The starting design was an 86-residue minibinder set against a YHS domain-containing protein from Microvirga. Its second strand paired with a target strand, while its second and third helices leaned on neighboring target loops and a short helix. All structures and outcomes here came from prediction, and none was measured at the bench.

The target's sequence was: MRLSSAWMWALVGMAFCFLSTAAQTSEAPVNVLGGQGIAIRGYDPVAYFVDGEARTGQPRFSTEHTGARWLFSSDANKRLFEQNPDRYTPAYGGHCAYGVGKGSLLDADPQAWMIVYGRLYLNCPKLFDGLWFKDPIADIKQADDNWIHLTGHLPIQSTPLPKQSLHSDR

The binder began as: MARRRKWVYFEPDDELDIAIGLPYPDDISEEEIEEKARRFERLVDDPDADPDDPESVEAALYYLYYLARHGRSLREFYRLYRRFRR

The predicted pose of the binder on its target:
């Protein structure tokens, strides 16, 4: 009975955790940790793709998407986003990708970024100085799984990732 | 927050669809970059080195700075890093 009770408590705890993660909102969380309901500290999510650099947006070029205000550096970039938001929306709502891989939703440094097979990822501030870039394919697969557990949402996918990591012997 | 920042940028190539942008601190000397980049080259062949150790991560970052400064490809980084994992 005591052994059965200990196992039943563990199973109940695990079931409760699953039920908690299943109680999701209609929208995946966006990183608004910079304040004012503004996504990714007001950086333009399109500029990474069209300019290959991080650019701050302007308040006059904005749109609402997934419960957050997104800013753009130009009207042209705003239009590109509005025509296909999923193409330009950063993974994990713009939270630090390394943090998601560790099971936490942390703020990101919009100036530390990767585009991996067509998806934008933002990294953490100084605490994790470029760590995520070492094996991005494996780290994405881990973070995608954690994102599902943390939020109950599937990650946005634009291009299939390679099946093997970059440091696999081939 | 009005400070200008230098950027490290790697563009994707035909076989590696990965682009990276990293802030490039103004106060990094060429000598420091080269020293720590050489450390990474030694670490990838050291059987006792742990790729996740903070020193190894720093060396890897400096190797990326070295590659970017000399116009070399991100593919070179992953080719070398692959040896590190054994």
């Amino acid at each position: 009975m005591r052994l059965s009770s200990a196992w039943m408590w563990a199973l109940v705890g695990m079931a409760f955790c699953f039920l908690s993660t299943a109680a999701q909102t209609s929208e995946a969380p966006v990183n608004v940790l910079g304040g004012q309901g503004i996504a990714i500290r007001g950086y333009d999510p399109v500029a990474y793709f069209v300019d290959g650099e991080a650019r701050t947006g302007q308040p006059r070029f904005s749109t609402e998407h997934t419960g957050a205000r997104w800013l753009f550096s130009s009207d042209a970039n705003k239009r590109l986003f509005e025509q296909n938001p999923d193409r330009y929306t950063p993974a994990y709502g713009g939270h630090c990708a390394y943090g998601v891989g560790k099971g936490s939703l942390l703020d990101a440094d919009p100036q530390a970024w990767m585009i991996v097979y067509g998806r934008l990822y933002l990294n953490c501030p100084k605490l994790f100085d470029g760590l995520w870039f070492k094996d991005p394919i494996a780290d994405i697969k881990q973070a995608d799984d954690n994102w599902i557990h943390l939020t109950g949402h599937l990650p946005i996918q634009s291009t299939p990732l390679p099946k093997q990591s970059l440091h696999s012997d081939r | 927050m009005a400070r200008r920042r230098k950027w490290v940028y790697f563009e994707p190539d035909d076989e590696l669809d990965i682009a990276i942008g990293l802030p490039y601190p103004d106060d990094i000397s060429e000598e420091e970059i080269e020293e720590k980049a050489r450390r990474f080259e030694r670490l990838v062949d050291d059987p006792d080195a742990d790729p996740d150790d903070p020193e190894s991560v720093e060396a890897a970052l400096y190797y990326l700075y070295y590659l970017a400064r000399h116009g070399r490809s991100l593919r070179e980084f992953y080719r070398l890093y692959r040896r590190f994992r054994r």

Binder Asp17, Ala19 and Gly21 made backbone hydrogen bonds with target Tyr117, Ile115 and Trp113, respectively. On the helical side, binder Leu61, Leu64, Phe77 and Tyr78 gathered around target Phe133.

The first design, G21R/F77Y, came out behind the start in the prediction. In the binder's pairing strand, Arg21 lay against target Trp113 but lacked the backbone hydrogen bond glycine had made. Tyr77, in the third helix, kept the contacts with target Phe133 and Lys134. The weakened pairing was a plausible cause, though the edits were not tested separately.

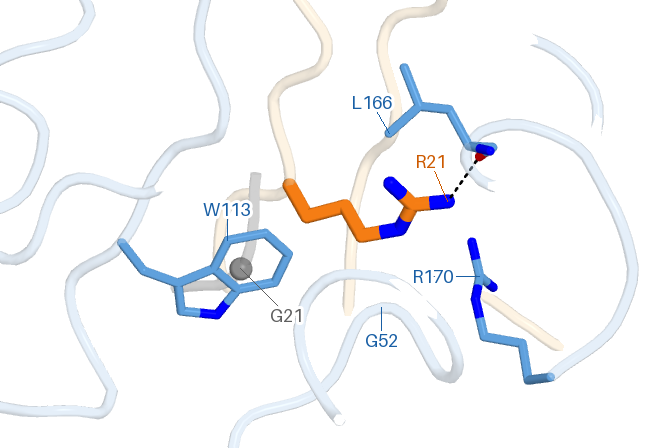
G21R near target Gly52 and Trp113, with the old side chain gray, the new one orange and target residues blue. Dashes in these pictures mark polar contacts in a single prediction; the text goes by what most predictions agree on, which may be fewer bonds.

D17F/Y78V was strongly disfavored by the calculation, which could not place the binder with confidence. Binder Asp17, in the loop before the pairing strand, had bonded to target Tyr117. Binder Tyr78 had hydrogen-bonded to the backbone of target Phe133 and touched Lys134, Pro136 and Leu166, a reach that a short valine probably could not match.

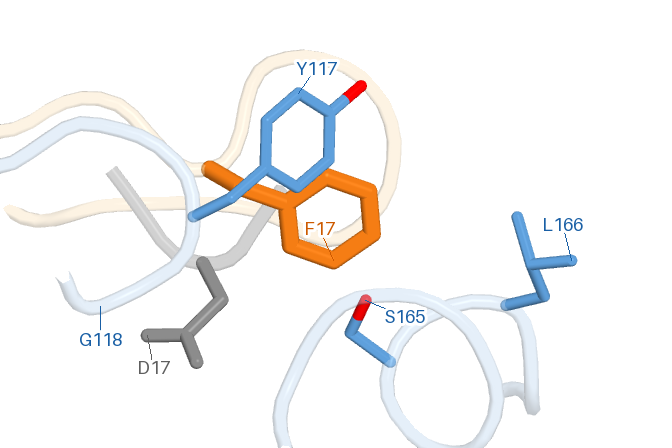
D17F beside target Tyr117, Gly118 and Leu166.

I20D/F77Y fell far behind in the prediction and gave no reliable pose. Binder Ile20 had rested on target Met114 from the pairing strand. Burying a carboxylate against methionine would be costly, although the accompanying Tyr77 may have contributed.

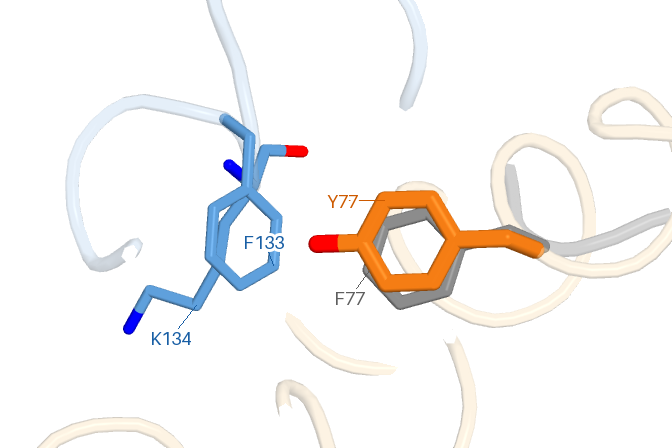
F77Y laid onto the earlier design's pose, beside target Phe133 and Lys134.

The calculation also heavily disfavored G21R/Y81F, leaving its placement uncertain. Arginine again replaced the glycine paired with target Trp113, while binder Tyr81, which had touched target Lys134 and His167 from the third helix, lost its hydroxyl. Neither edit could be blamed alone.

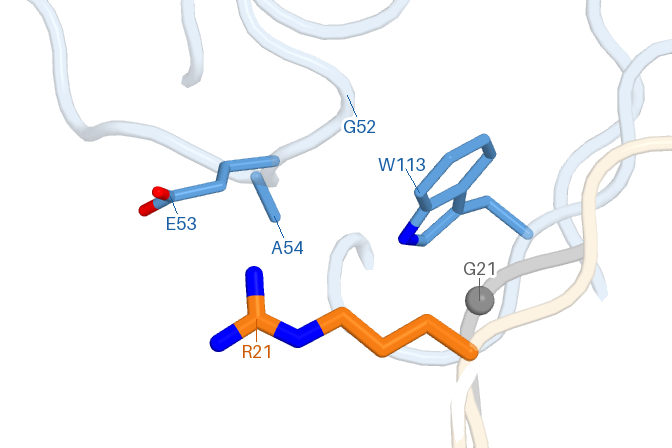
G21R among target Gly52, Glu53, Ala54 and Trp113.

L16I/Y78I came out far behind, without a trustworthy predicted pose. Binder Leu16, in a loop, and Tyr78 had both touched target Leu166. Isoleucine kept both sites hydrophobic, but at 78 it offered neither a ring nor a hydroxyl, suggesting that greasiness might not be enough there.

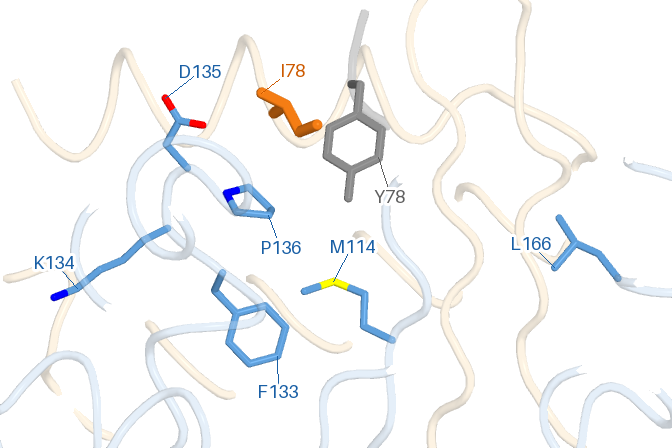
Y78I facing target Phe133, Lys134, Pro136 and Leu166.

R5H/A19V was sharply disfavored, and the calculation settled on no convincing arrangement. Binder Arg5 had hydrogen-bonded to target Gln111 from a loop, and Ala19 had sat against target Trp113 while pairing with Ile115. Histidine may have been too short for the first job, or branched valine too bulky for the second.

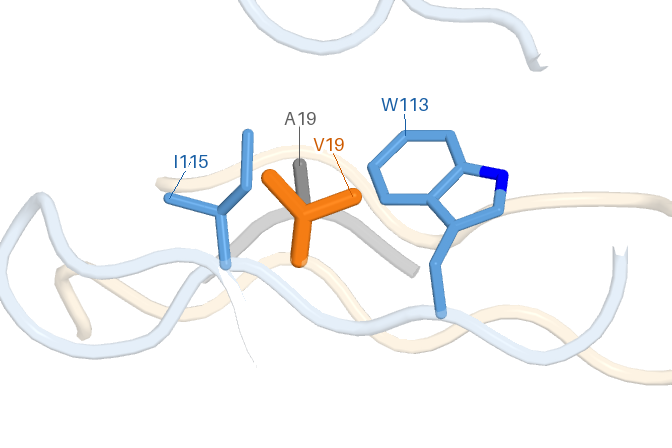
A19V next to target Trp113 and Ile115.

With R5Q/L61N, the binder came out behind in the prediction. Gln5 found no lasting partner in place of the bond to target Gln111. In the second helix, Leu61 had nestled against target Phe133, whereas polar Asn61 only grazed it, Asp129 and Gly130. The salt bridge from binder Asp52 to target Lys134 also disappeared, so the interface seemed to loosen at both ends.

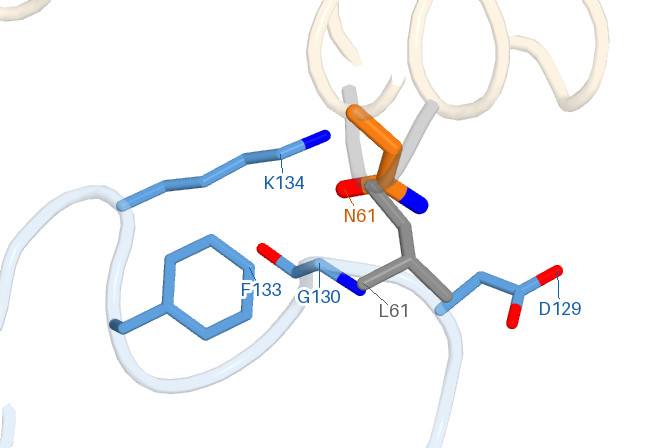
L61N near target Asp129, Gly130 and Phe133.

I28L/P51D was favored by the calculation over the start. Binder loop position 28 made no consistent target contact with either side chain. In another loop, Asp51 kept proline's backbone hydrogen bond to target Lys134 and added a salt bridge to it. Binder Leu22 also reached target Leu127 and Phe133, and binder Arg82 paired with target Asp169, although Leu61 left Phe133. The added charge pairing may have helped, but it was not isolated. Both edits went forward in the best design so far.

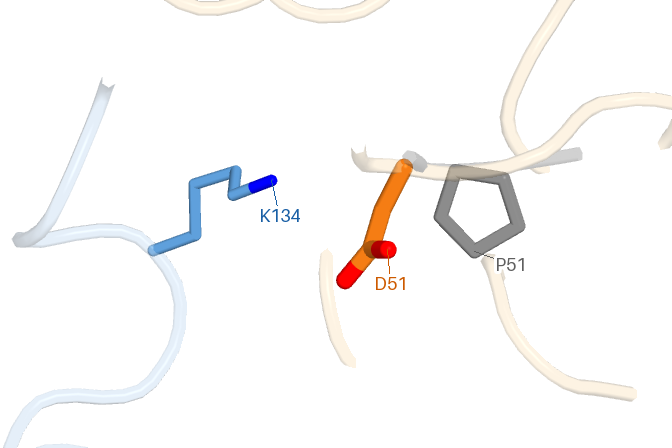
P51D beside target Lys134.

I18L, added to that design, came out far behind it in the prediction. On the pairing strand, Leu18 kept isoleucine's contact with target Val116 and added Met114. Yet binder Leu16, Leu22 and Arg82 lost their contacts with target Leu166, Leu127 and His167, respectively. Isoleucine branches close to the backbone and suits strands, so its shape may have held the surrounding interface in position.

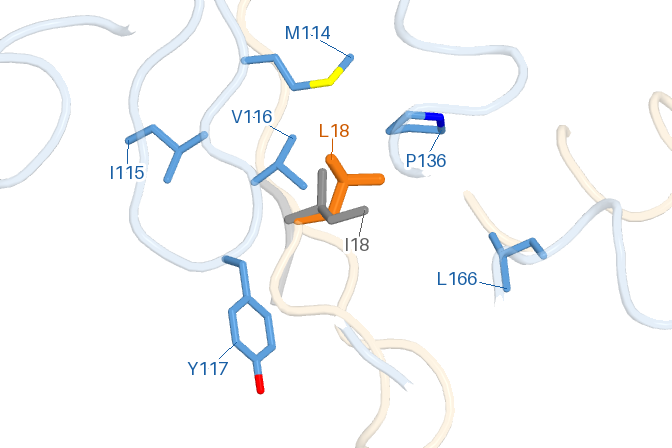
I18L beside target Met114 and Val116.

G21E/F77L was strongly disfavored by the calculation, with no dependable pose. Binder Gly21 had paired with target Trp113, and Phe77 had touched target Lys134. Glutamate, like arginine, may have crowded a site suited to glycine, but the simultaneous loss of the ring at 77 left the cause open.

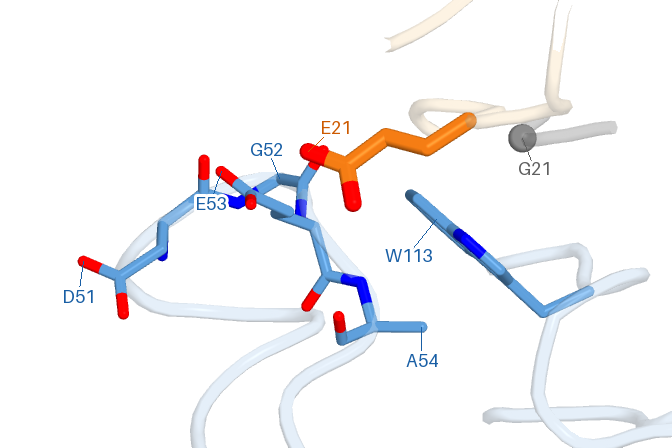
G21E laid onto the earlier design's pose, near target Gly52, Glu53 and Trp113.

The prediction put I20V/L64A behind the best design so far. Binder Val20 still met target Met114 and Phe133, and Ala64, in the second helix, still met Phe133, but binder Tyr62 lost target Phe128. The smaller side chains probably filled the space around Phe133 less completely.

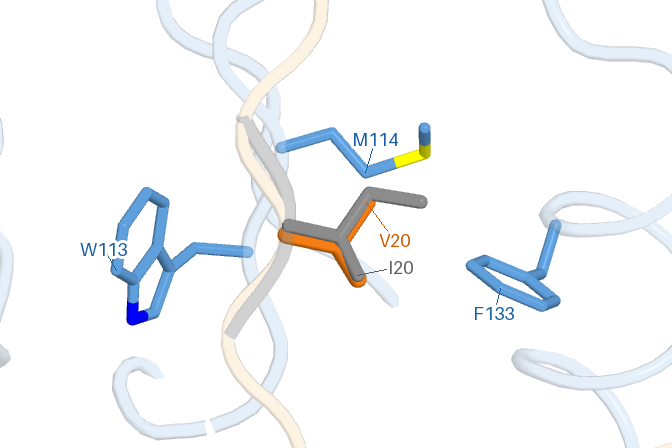
I20V facing target Met114 and Phe133.

Y9S/P23Q was likewise disfavored by the calculation. In the binder's first strand, Tyr9 had covered target Gly52 and Trp113, and serine held on to neither. Pro23, on the pairing strand, had fitted against target Gln111 and Ala112, whereas glutamine merely brushed Gln111. Trading rings for polar side chains seemed to give up useful packing, and the bridge from binder Arg82 to target Asp169 went too.

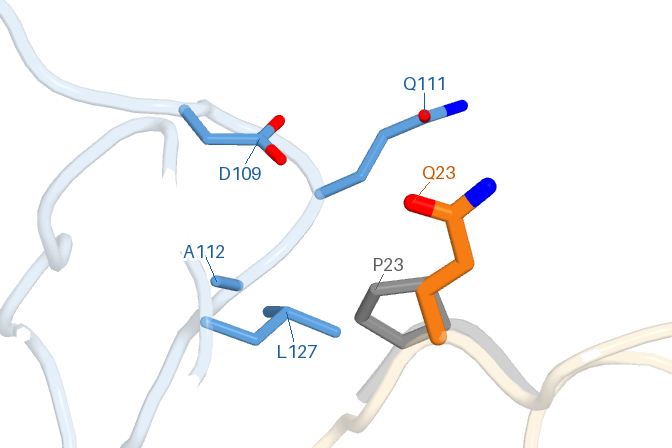
P23Q near target Gln111 and Ala112.

Y78W on its own came out behind in the prediction. Tryptophan preserved the hydrogen bond to the backbone of target Phe133 and the contacts with Lys134, Pro136 and Leu166. However, binder Leu22 lost target Leu127, and binder Glu58 and Leu61 lost target Phe128. The larger ring may have nudged the binder away from that helix. With the valine and isoleucine variants, this suggested a site matched to tyrosine's size and shape.

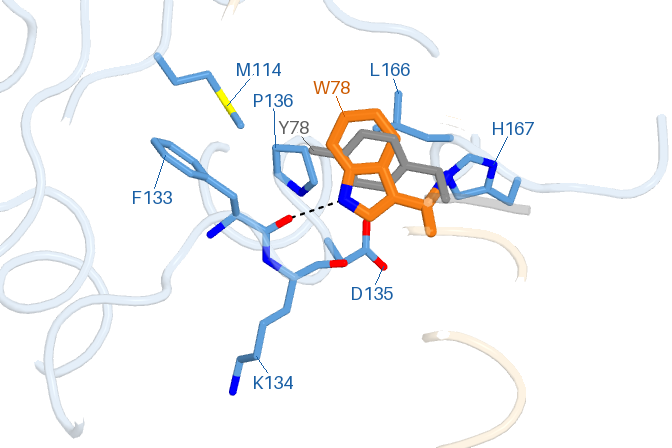
Y78W among target Phe133, Lys134, Pro136 and Leu166.

The calculation favored W7M. In the best design so far, Trp7 on the binder's first strand had no stable target contact, whereas Met7 settled against target Gln111. Nearby, binder Arg5 gained a hydrogen bond to Gln111 and a salt bridge to target Asp109, perhaps because flexible methionine left it more room. Met7 was carried forward, even though binder Asp51 lost its bridge to target Lys134.

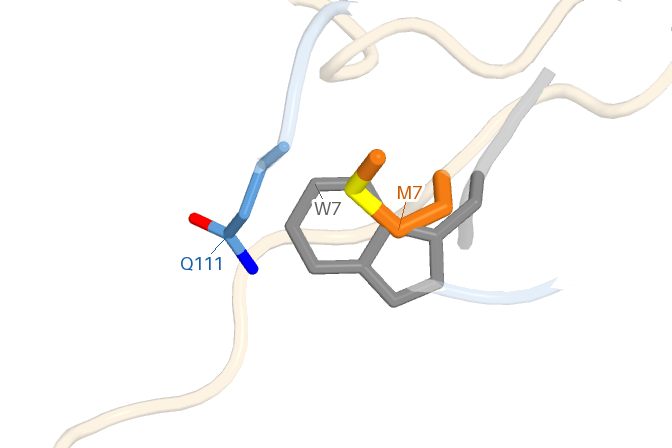
W7M beside target Gln111.

D51P/Y65L came out ahead of that design in the prediction. The restored Pro51 gave up the backbone hydrogen bond and only skimmed target Lys134. In the second helix, Leu65 lost tyrosine's faint contact with target Leu127. The gains lay elsewhere, with binder Arg5 lying against target Gln111 and binder Tyr78 against target Phe133. Contacts at the edited sites did not explain the result, but Asp51 was evidently dispensable. Both edits were kept.

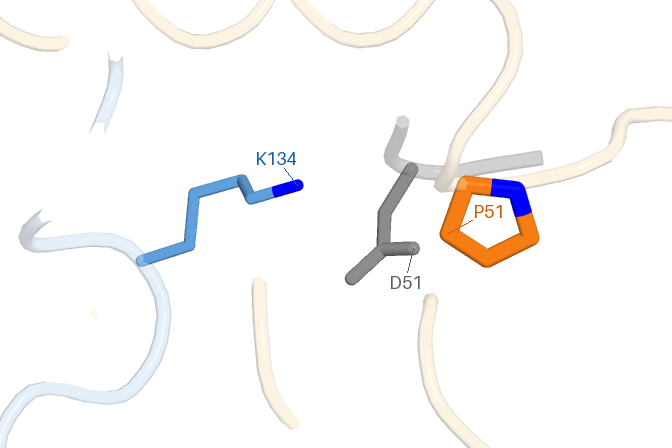
D51P beside target Lys134.

F77L, now alone, was heavily disfavored by the calculation. Binder Phe77 had been in only light contact with target Phe133 and Lys134, and leucine actually sat more firmly on Phe133. Farther away, binder Arg5 stopped lying against target Gln111, and binder Tyr9 shifted from target Glu53 to Gly52. These contacts hardly accounted for so large a drop; the ring may have supported the binder's own fold.

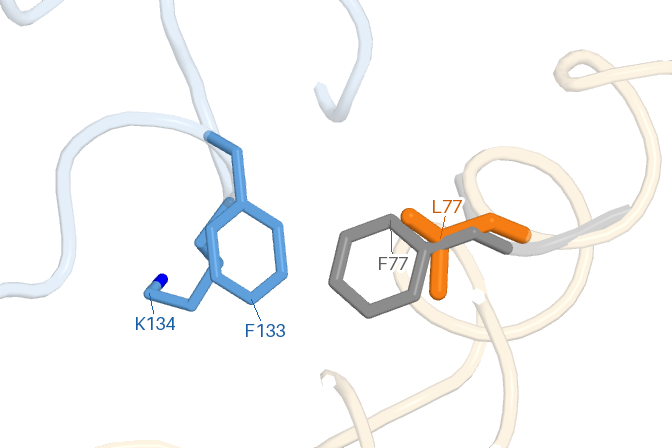
F77L next to target Phe133 and Lys134.

R5D/P51V landed far behind the best design so far in the prediction. Binder Asp5 lost arginine's salt bridge to target Asp109 and its hold on Gln111, while Val51 skimmed target Lys134 much as proline had. Binder Leu61 also lost target Leu127. The charge reversal was the likelier cause, since a short acid could neither reach as far as arginine nor pair with another acid.

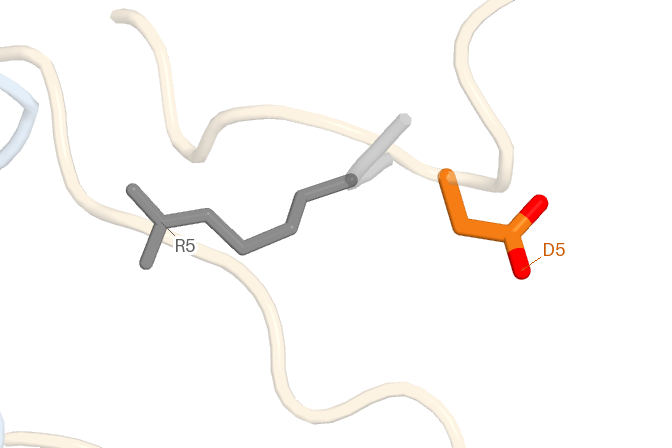
R5D with the old binder laid onto the new pose, where no target residue is close enough to be drawn.

Y62F came out about level in the prediction and was not adopted. From the binder's second helix, either ring lay against target Phe128, although in the variant binder Tyr78 no longer rested on target Phe133. The hydroxyl at 62 appeared to matter little.

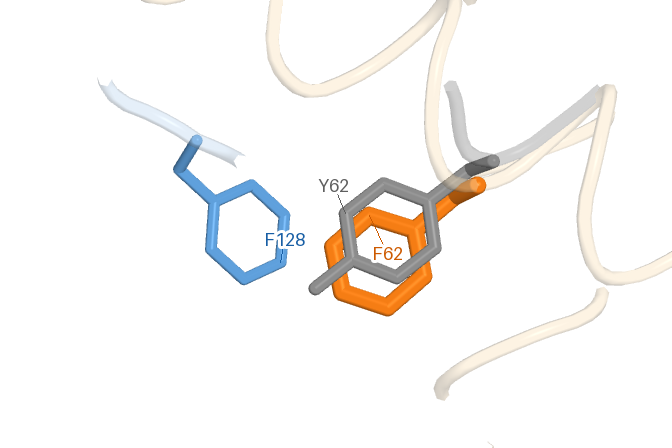
Y62F against target Phe128.

The best design overall was therefore the one reached with D51P/Y65L. With position 51 back to proline, it differed from the start by W7M/I28L/Y65L. The calculation favored it by a wide margin over the start and modelled its interface confidently.

Its sequence was: MARRRKMVYFEPDDELDIAIGLPYPDDLSEEEIEEKARRFERLVDDPDADPDDPESVEAALYYLLYLARHGRSLREFYRLYRRFRR

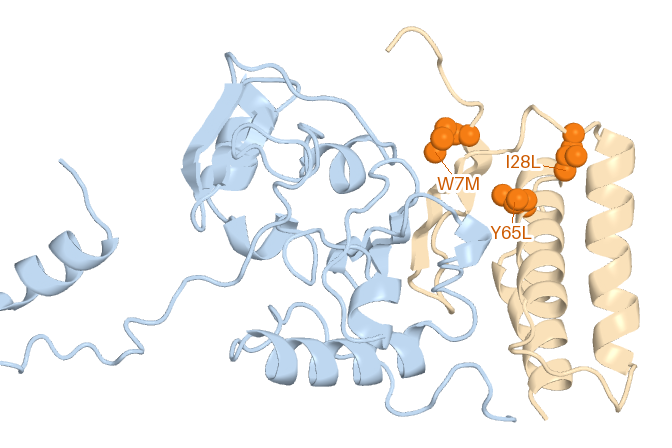
The whole final complex, with the target pale blue, the binder pale orange and the side chains that differ from the start as orange spheres.

For this target, the predictions favored backbone pairing from binder positions 17, 19 and 21 to target Tyr117, Ile115 and Trp113. That strand did best with isoleucine at 18 and 20 and small residues at 19 and 21. Beside it, they favored a long positive side chain at binder position 5 for target Asp109 and Gln111, flexible methionine at 7, and the rings of Tyr9 and Pro23.

On the helical side, they favored binder leucines at 61 and 64 around target Phe133, either tyrosine or phenylalanine at 62 against target Phe128, phenylalanine at 77, and tyrosine at 78 to bond with the backbone of Phe133. Binder Asp52 supplied the charge partner for target Lys134, while binder Tyr81 and Arg82 met target His167.

The clearest things to avoid, each disfavored alone, were leucine at binder position 18 or 77 and tryptophan at 78. Paired edits argued more tentatively against long charged side chains at 21, an acid at 5, and polar or smaller residues in the hydrophobic contacts at 20, 61 and 64.